Side-chain substitutions in a minibinder against a DUF5615 domain-containing protein

The target was a DUF5615 domain-containing protein from Gammaproteobacteria.

Target sequence: MLLIDENLSYKLAARLNNDFQDTVAVARLPSLGEGAPDTAVWEYAKEHGLTLLTKDKDFVDYWKRFGPPPKVIRLEIGNSRLQASEALVRNNKNLIFQFINTPQQGLLFLNGG

Starting binder sequence: QSLREKIEEYMKEFKRIAKELGYEDLAEEFEKFAKEMSEEEALKRLKQHLNAVRFMLAQKRAQ

Structure prediction before any mutation:
Amino acid sequence: MLLIDENLSYKLAARLNNDFQDTVAVARLPSLGEGAPDTAVWEYAKEHGLTLLTKDKDFVDYWKRFGPPPKVIRLEIGNSRLQASEALVRNNKNLIFQFINTPQQGLLFLNGG
Amino acid sequence: QSLREKIEEYMKEFKRIAKELGYEDLAEEFEKFAKEMSEEEALKRLKQHLNAVRFMLAQKRAQ
């Protein structure tokens, strides 16, 4: 379901898999891995029907320029630990499912507030 | 209604909602990208942006 960008811990994929089936991290994919160009990550998410999960603006800028697919979720959490990222995603599970399953939606911002 | 008139109408609504959410920079950056697009592509992308901010506004109001 989700593709975990390198600005988030790759361990987040395993922690979220109980709730978000088939979630994978860029850093752990054989065709991508650490340091993968953003263009390659974007095309991978598009090809595999994955929603990008990220903390920074780079994939939001891709969304603005190129449009969905893929969908993009940006976590507005600054320099937060793995546990804070996991909690933010889990606390918004129903919202994220609604977002992913609504065809007209392509961009979502999440924050702790 | 012309493409230009539709774009102006949707842009006004998009800016209003973006401001309410505190995402004014999203609207400013879109206007820069839109200058490099055809009116047809700009309208398509504007609708996508408007859909996004409407979704986020609805969630904020439900909290």

Every structure and binding effect described here is a computed prediction; nothing was measured.

1. Consider H49L. Relative to the parent, the best design so far and here the starting binder, predicted affinity was lowered. In the binder's third helix, H49 had packed against the target's W63. Leucine kept that contact, but the pose shifted: binder N51 lost its backbone hydrogen bond to target Q105, and binder F55 left target Q98. New contacts from the binder's R45 and Q48 apparently did not compensate.

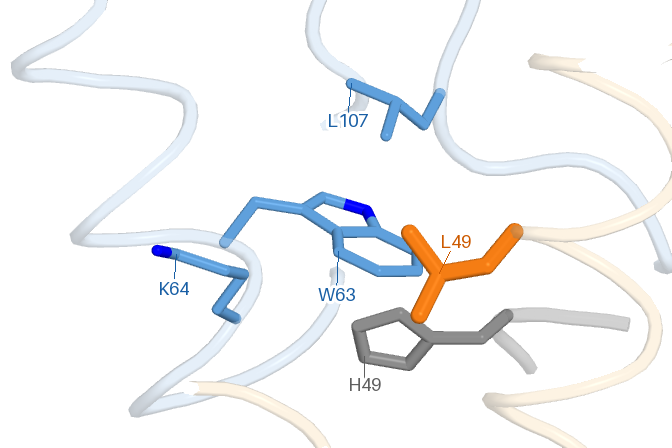
H49L near target W63, K64 and L107, with the old side chain gray, the new one orange and target residues blue. Throughout, dashed lines are the polar contacts of just the one model drawn; the text counts only contacts that most of the models share.

2. Relative to the parent, Y23F+M56L was predicted to bind far worse. The binder's loop residue Y23 had hydrogen-bonded to target E76 and packed against E76 and F109, while M56, in the third helix, lay against target L108 and F109. The variant could not be placed reliably on the target. Losing the tyrosine hydroxyl or exchanging flexible methionine for branched leucine could each have been responsible.

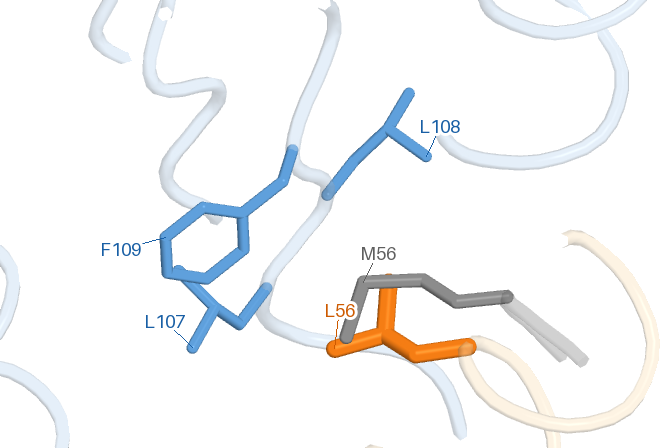
M56L beside target L107, L108 and F109.

3. The predicted change in binding for H49N was a large decrease, and no dependable complex emerged. Asparagine can mimic some of histidine's hydrogen bonding, but it lacks the ring that rested on target W63. With both a greasy and a polar replacement faring poorly, the ring's shape seemed to matter more than polarity alone.

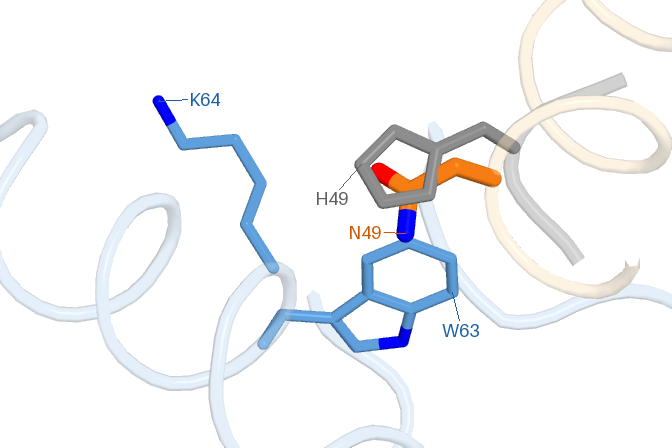
H49N beside target W63 and K64.

4. All told, the F55L variant was predicted to bind the target much more weakly. From the binder's third helix, F55 had packed into a largely hydrophobic patch formed by target L95, Q98, F99, Q105 and L108. With leucine, the binder's position became uncertain. The smaller side chain presumably could not span a surface that the broad phenyl ring had covered.

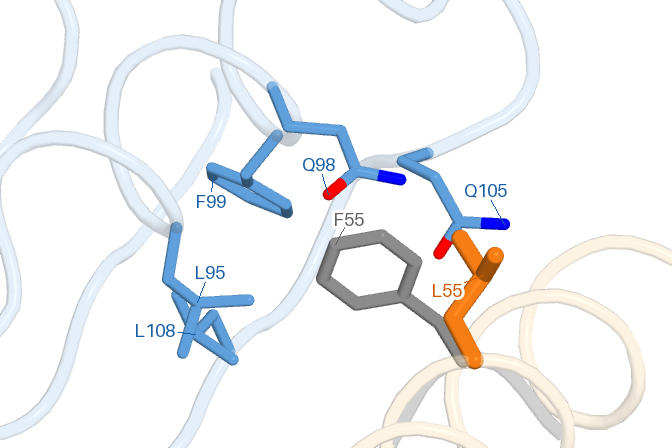
F55L, overlaid on the parent's pose, with target L95, Q98, F99, Q105 and L108.

5. In terms of predicted binding, L26F was neither a gain nor a loss. L26, in the binder's second helix, had packed against target K64. Phenylalanine reached target V60, L107 and F109 instead, while the binder's F30 and H49 picked up K64. The extra hydrophobic contact brought no clear advantage, so the parent kept its leucine.

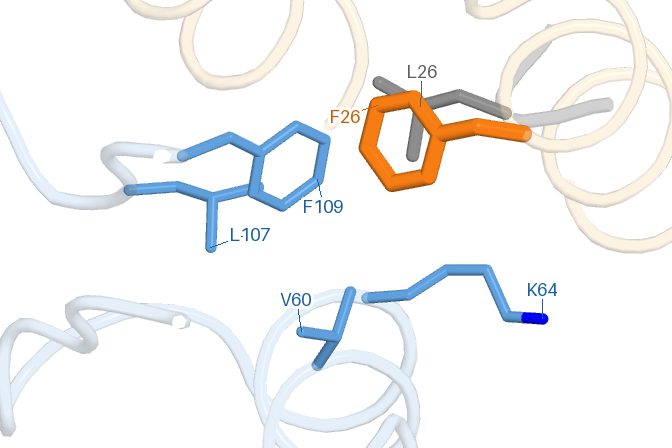
L26F with target V60, K64, L107 and F109.

6. H49V was likely a major setback, according to the prediction, which found no trustworthy binding arrangement. Valine is short, branches close to the backbone and is less comfortable in a helix than leucine. It probably could not reach across to target W63 as histidine had, again suggesting that this position needed the ring.

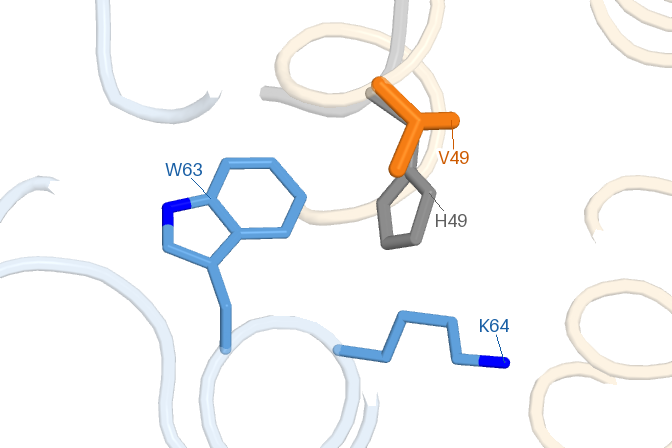
H49V beside target W63 and K64.

7. Consider A52Q+F55L. Predicted affinity fell far below that of the parent, and the complex was poorly defined. The binder's A52, in the third helix, had sat against target L107, where a long, polar glutamine might have been hard to accommodate. However, F55L had done comparable damage alone, so this variant revealed little about glutamine itself.

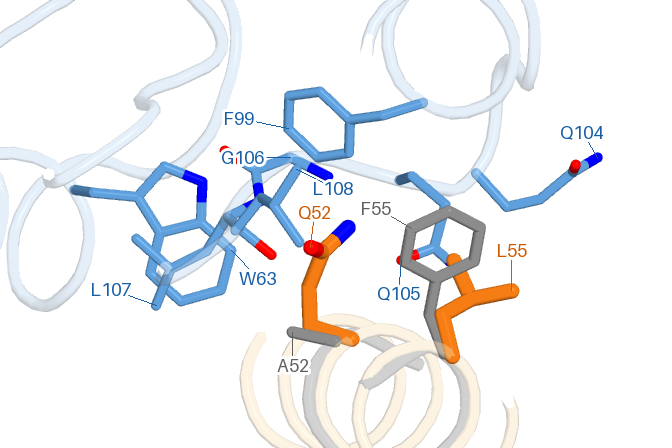
A52Q+F55L, overlaid on the parent's pose, with target W63, F99, Q104, Q105, G106, L107 and L108.

8. Compared with the parent, L26I+R45Q was expected to bind far worse, with no convincing placement on the target. R45, in the binder's third helix, had hydrogen-bonded to the backbone of target W63 and K64. Glutamine is shorter and uncharged, and may have been unable to replace those bonds. Isoleucine also reshaped the binder side chain that had rested on target K64, so the blame could not be divided.

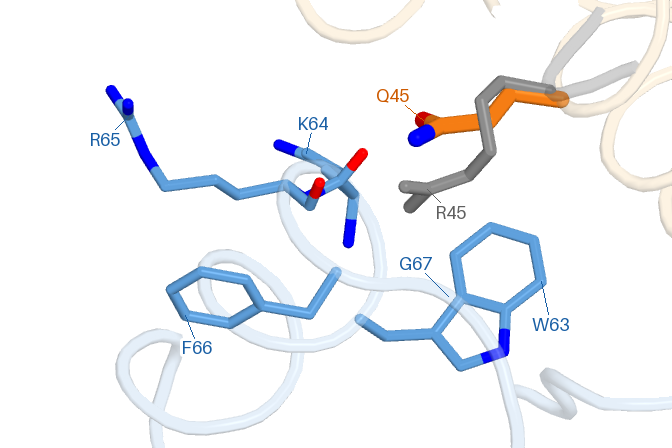
R45Q, overlaid on the parent's pose, with target W63, K64, R65, F66 and G67.

9. For Q48W+Q59N, the computed change in binding was an increase. Both positions lay in the binder's third helix. Q48 had packed against target W63 and P68; tryptophan kept these and extended to the loop residues Q104 and Q105. N59 touched target L95, as Q59 had. Elsewhere, binder R45 gained a hydrogen bond to the backbone of target G67, binder H49 met target K64, and binder L26 exchanged target K64 for F109. The indole's wider coverage was a plausible explanation, although neither substitution was tested alone. Both were carried forward in the new parent.

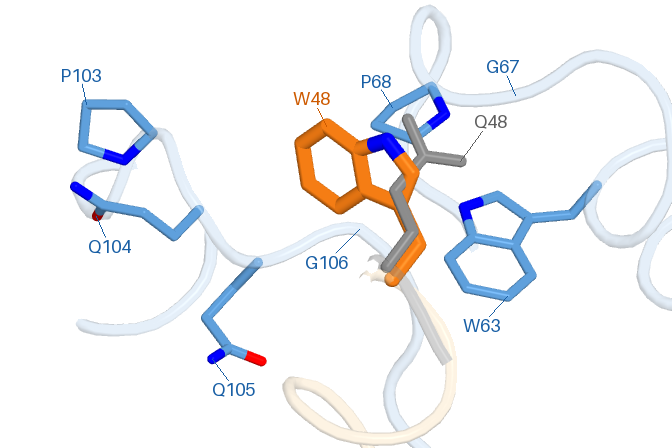
Q48W with target W63, G67, P68, P103, Q104, Q105 and G106.

10. Overall, the A52T+F55L variant was predicted to bind much more weakly than this new parent, and its docking was uncertain. Threonine added a branched, polar group where the binder's alanine had met target L107. Once again, though, losing the binder's F55 ring from the patch around target F99 could have explained the whole result.

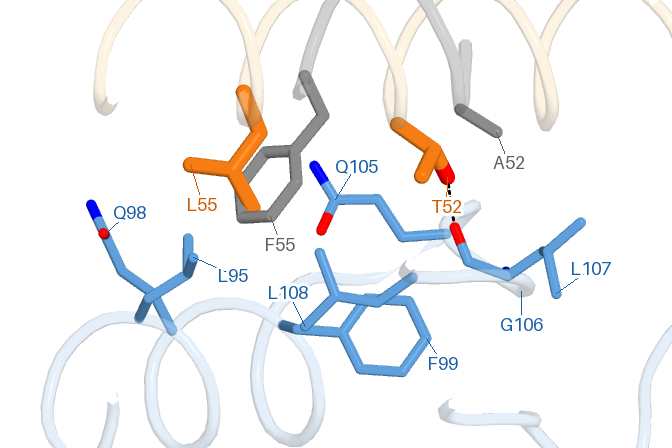
A52T+F55L with target L95, Q98, F99, Q105, G106, L107 and L108.

11. As far as modelled binding went, E36K+R45T was a long step backward from the parent. E36, in the binder's second helix, had formed a salt bridge with target R65; lysine reversed the charge and made no lasting contact. Binder R45 had hydrogen-bonded to the backbone of target W63, K64 and G67, whereas threonine only grazed K64. Binder L26 regained target K64, but either lost polar interaction could have outweighed that.

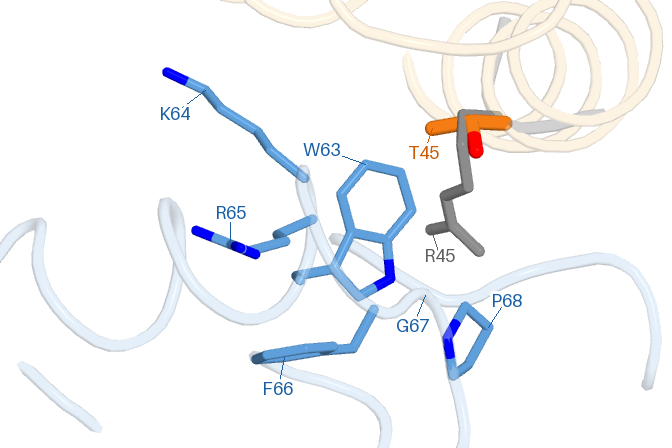
R45T with target W63, K64, R65, F66, G67 and P68.

12. K44L was likely a wash for predicted binding. Although it sat next to R45 in the binder's third helix, neither lysine nor leucine made a persistent contact with the target. A hydrophobic side chain there apparently had nothing to pack against across the interface, and the substitution was not retained.

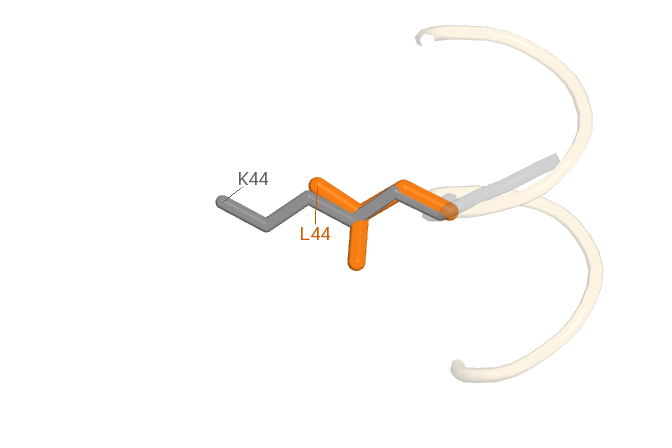
K44L, with no target residue near enough to be drawn.

13. Consider A52I. Computed affinity dropped steeply relative to the parent, and the binder had no well-supported position on the target. This time binder position 52 was changed with F55 intact. Isoleucine might seem a natural partner for target L107, but alanine already touched that residue, and there was probably no room for more bulk. The result was consistent with the glutamine and threonine variants.

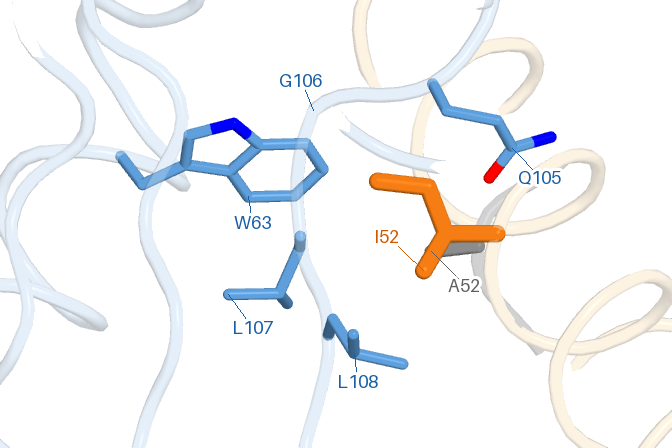
A52I, overlaid on the parent's pose, with target W63, Q105, G106, L107 and L108.

14. Set against the parent, E29L was predicted to bind far worse. From the binder's second helix, E29 had formed salt bridges with target K57 and K64, despite lying near the like-charged D61. Leucine merely packed against K64. Binder L26 and W48 gained contacts with target K64 and P103, respectively, but pairing with the lysines was apparently worth more than the added packing and any relief from repulsion.

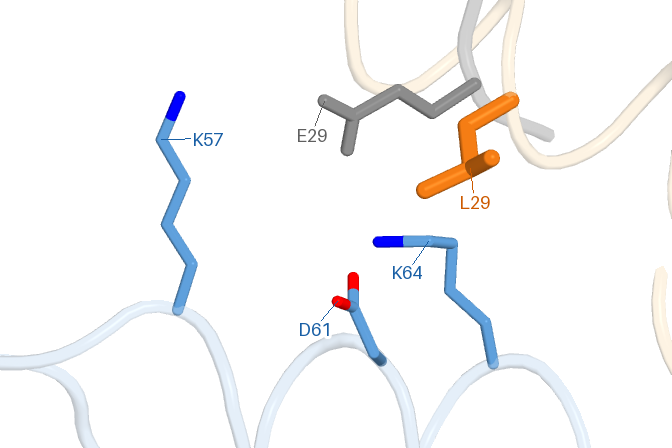
E29L with target K57, D61 and K64.

15. The predicted effect of F33I on binding was an increase. In the binder's second helix, F33 had packed against target K64 and R65, and isoleucine kept the same partners, while binder L26 regained K64. A more compact side chain may have fitted better against the aliphatic stems of these basic residues, though the contacts alone did not settle the reason. F33I was carried forward into the parent.

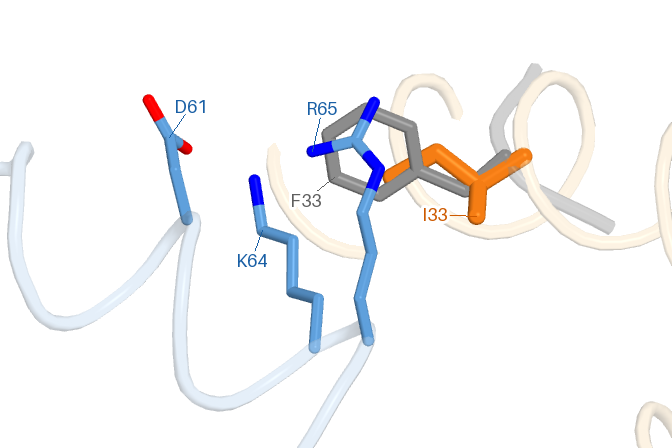
F33I with target D61, K64 and R65.

16. On balance, the F30V+H49L variant was predicted to bind the target much more weakly. Position 30, in the binder's second helix, only brushed target K64 with either side chain. At binder position 49, leucine kept target W63 but lost K64. Binder R45 also rearranged, trading hydrogen bonds to the backbone of target W63 and G67 for one to that of R65, and packing on F66 instead of R65. H49L had been unfavorable alone in an earlier parent, so the share due to F30V remained unclear.

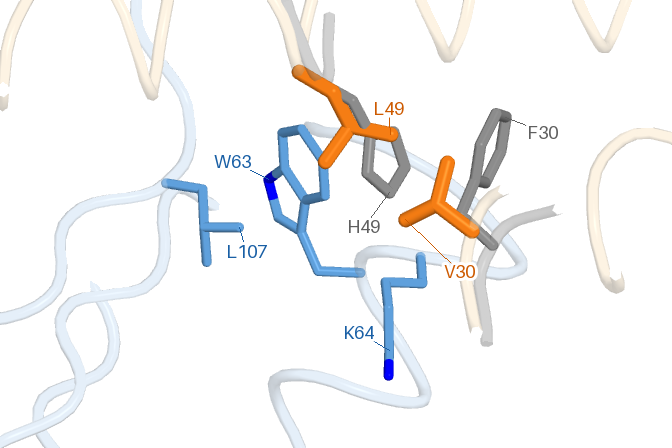
F30V+H49L with target W63, K64 and L107.

The best design overall came from variant 15 and carried F33I+Q48W+Q59N. It was predicted to bind far better than the starting binder, with a confidently modelled interface.

Final binder sequence: QSLREKIEEYMKEFKRIAKELGYEDLAEEFEKIAKEMSEEEALKRLKWHLNAVRFMLANKRAQ

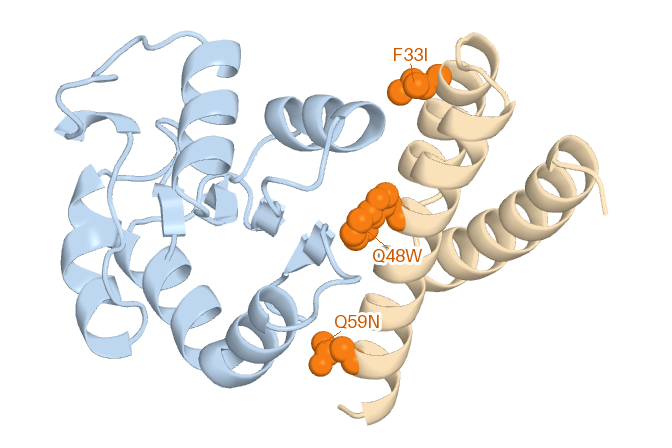
The whole final complex, with the target pale blue, the binder pale orange and side chains that differ from the start shown as orange spheres.

For this target, the predictions favored a third binder helix with closely fitted side chains: a broad aromatic ring at 55 for the patch around target L95, F99 and L108, a small alanine at 52 against target L107, and histidine at 49 against target W63 and K64. Tryptophan at binder position 48, spanning target W63, P68, Q104 and Q105, was favored together with asparagine at 59. In the second helix, they favored an acidic residue at 29 for target K57 and K64, and isoleucine over phenylalanine at 33.

The predictions also supported keeping the binder's R45 for its hydrogen bonds to the target backbone, E36 opposite target R65, and Y23 and M56 around target F109, although these were changed only in pairs of substitutions. Phenylalanine at binder position 26 and leucine at 44 were tolerated without benefit. The changes to avoid, on these predictions, were shrinking F55, enlarging A52, replacing the ring of H49 and trading the charge of E29 for hydrophobic packing.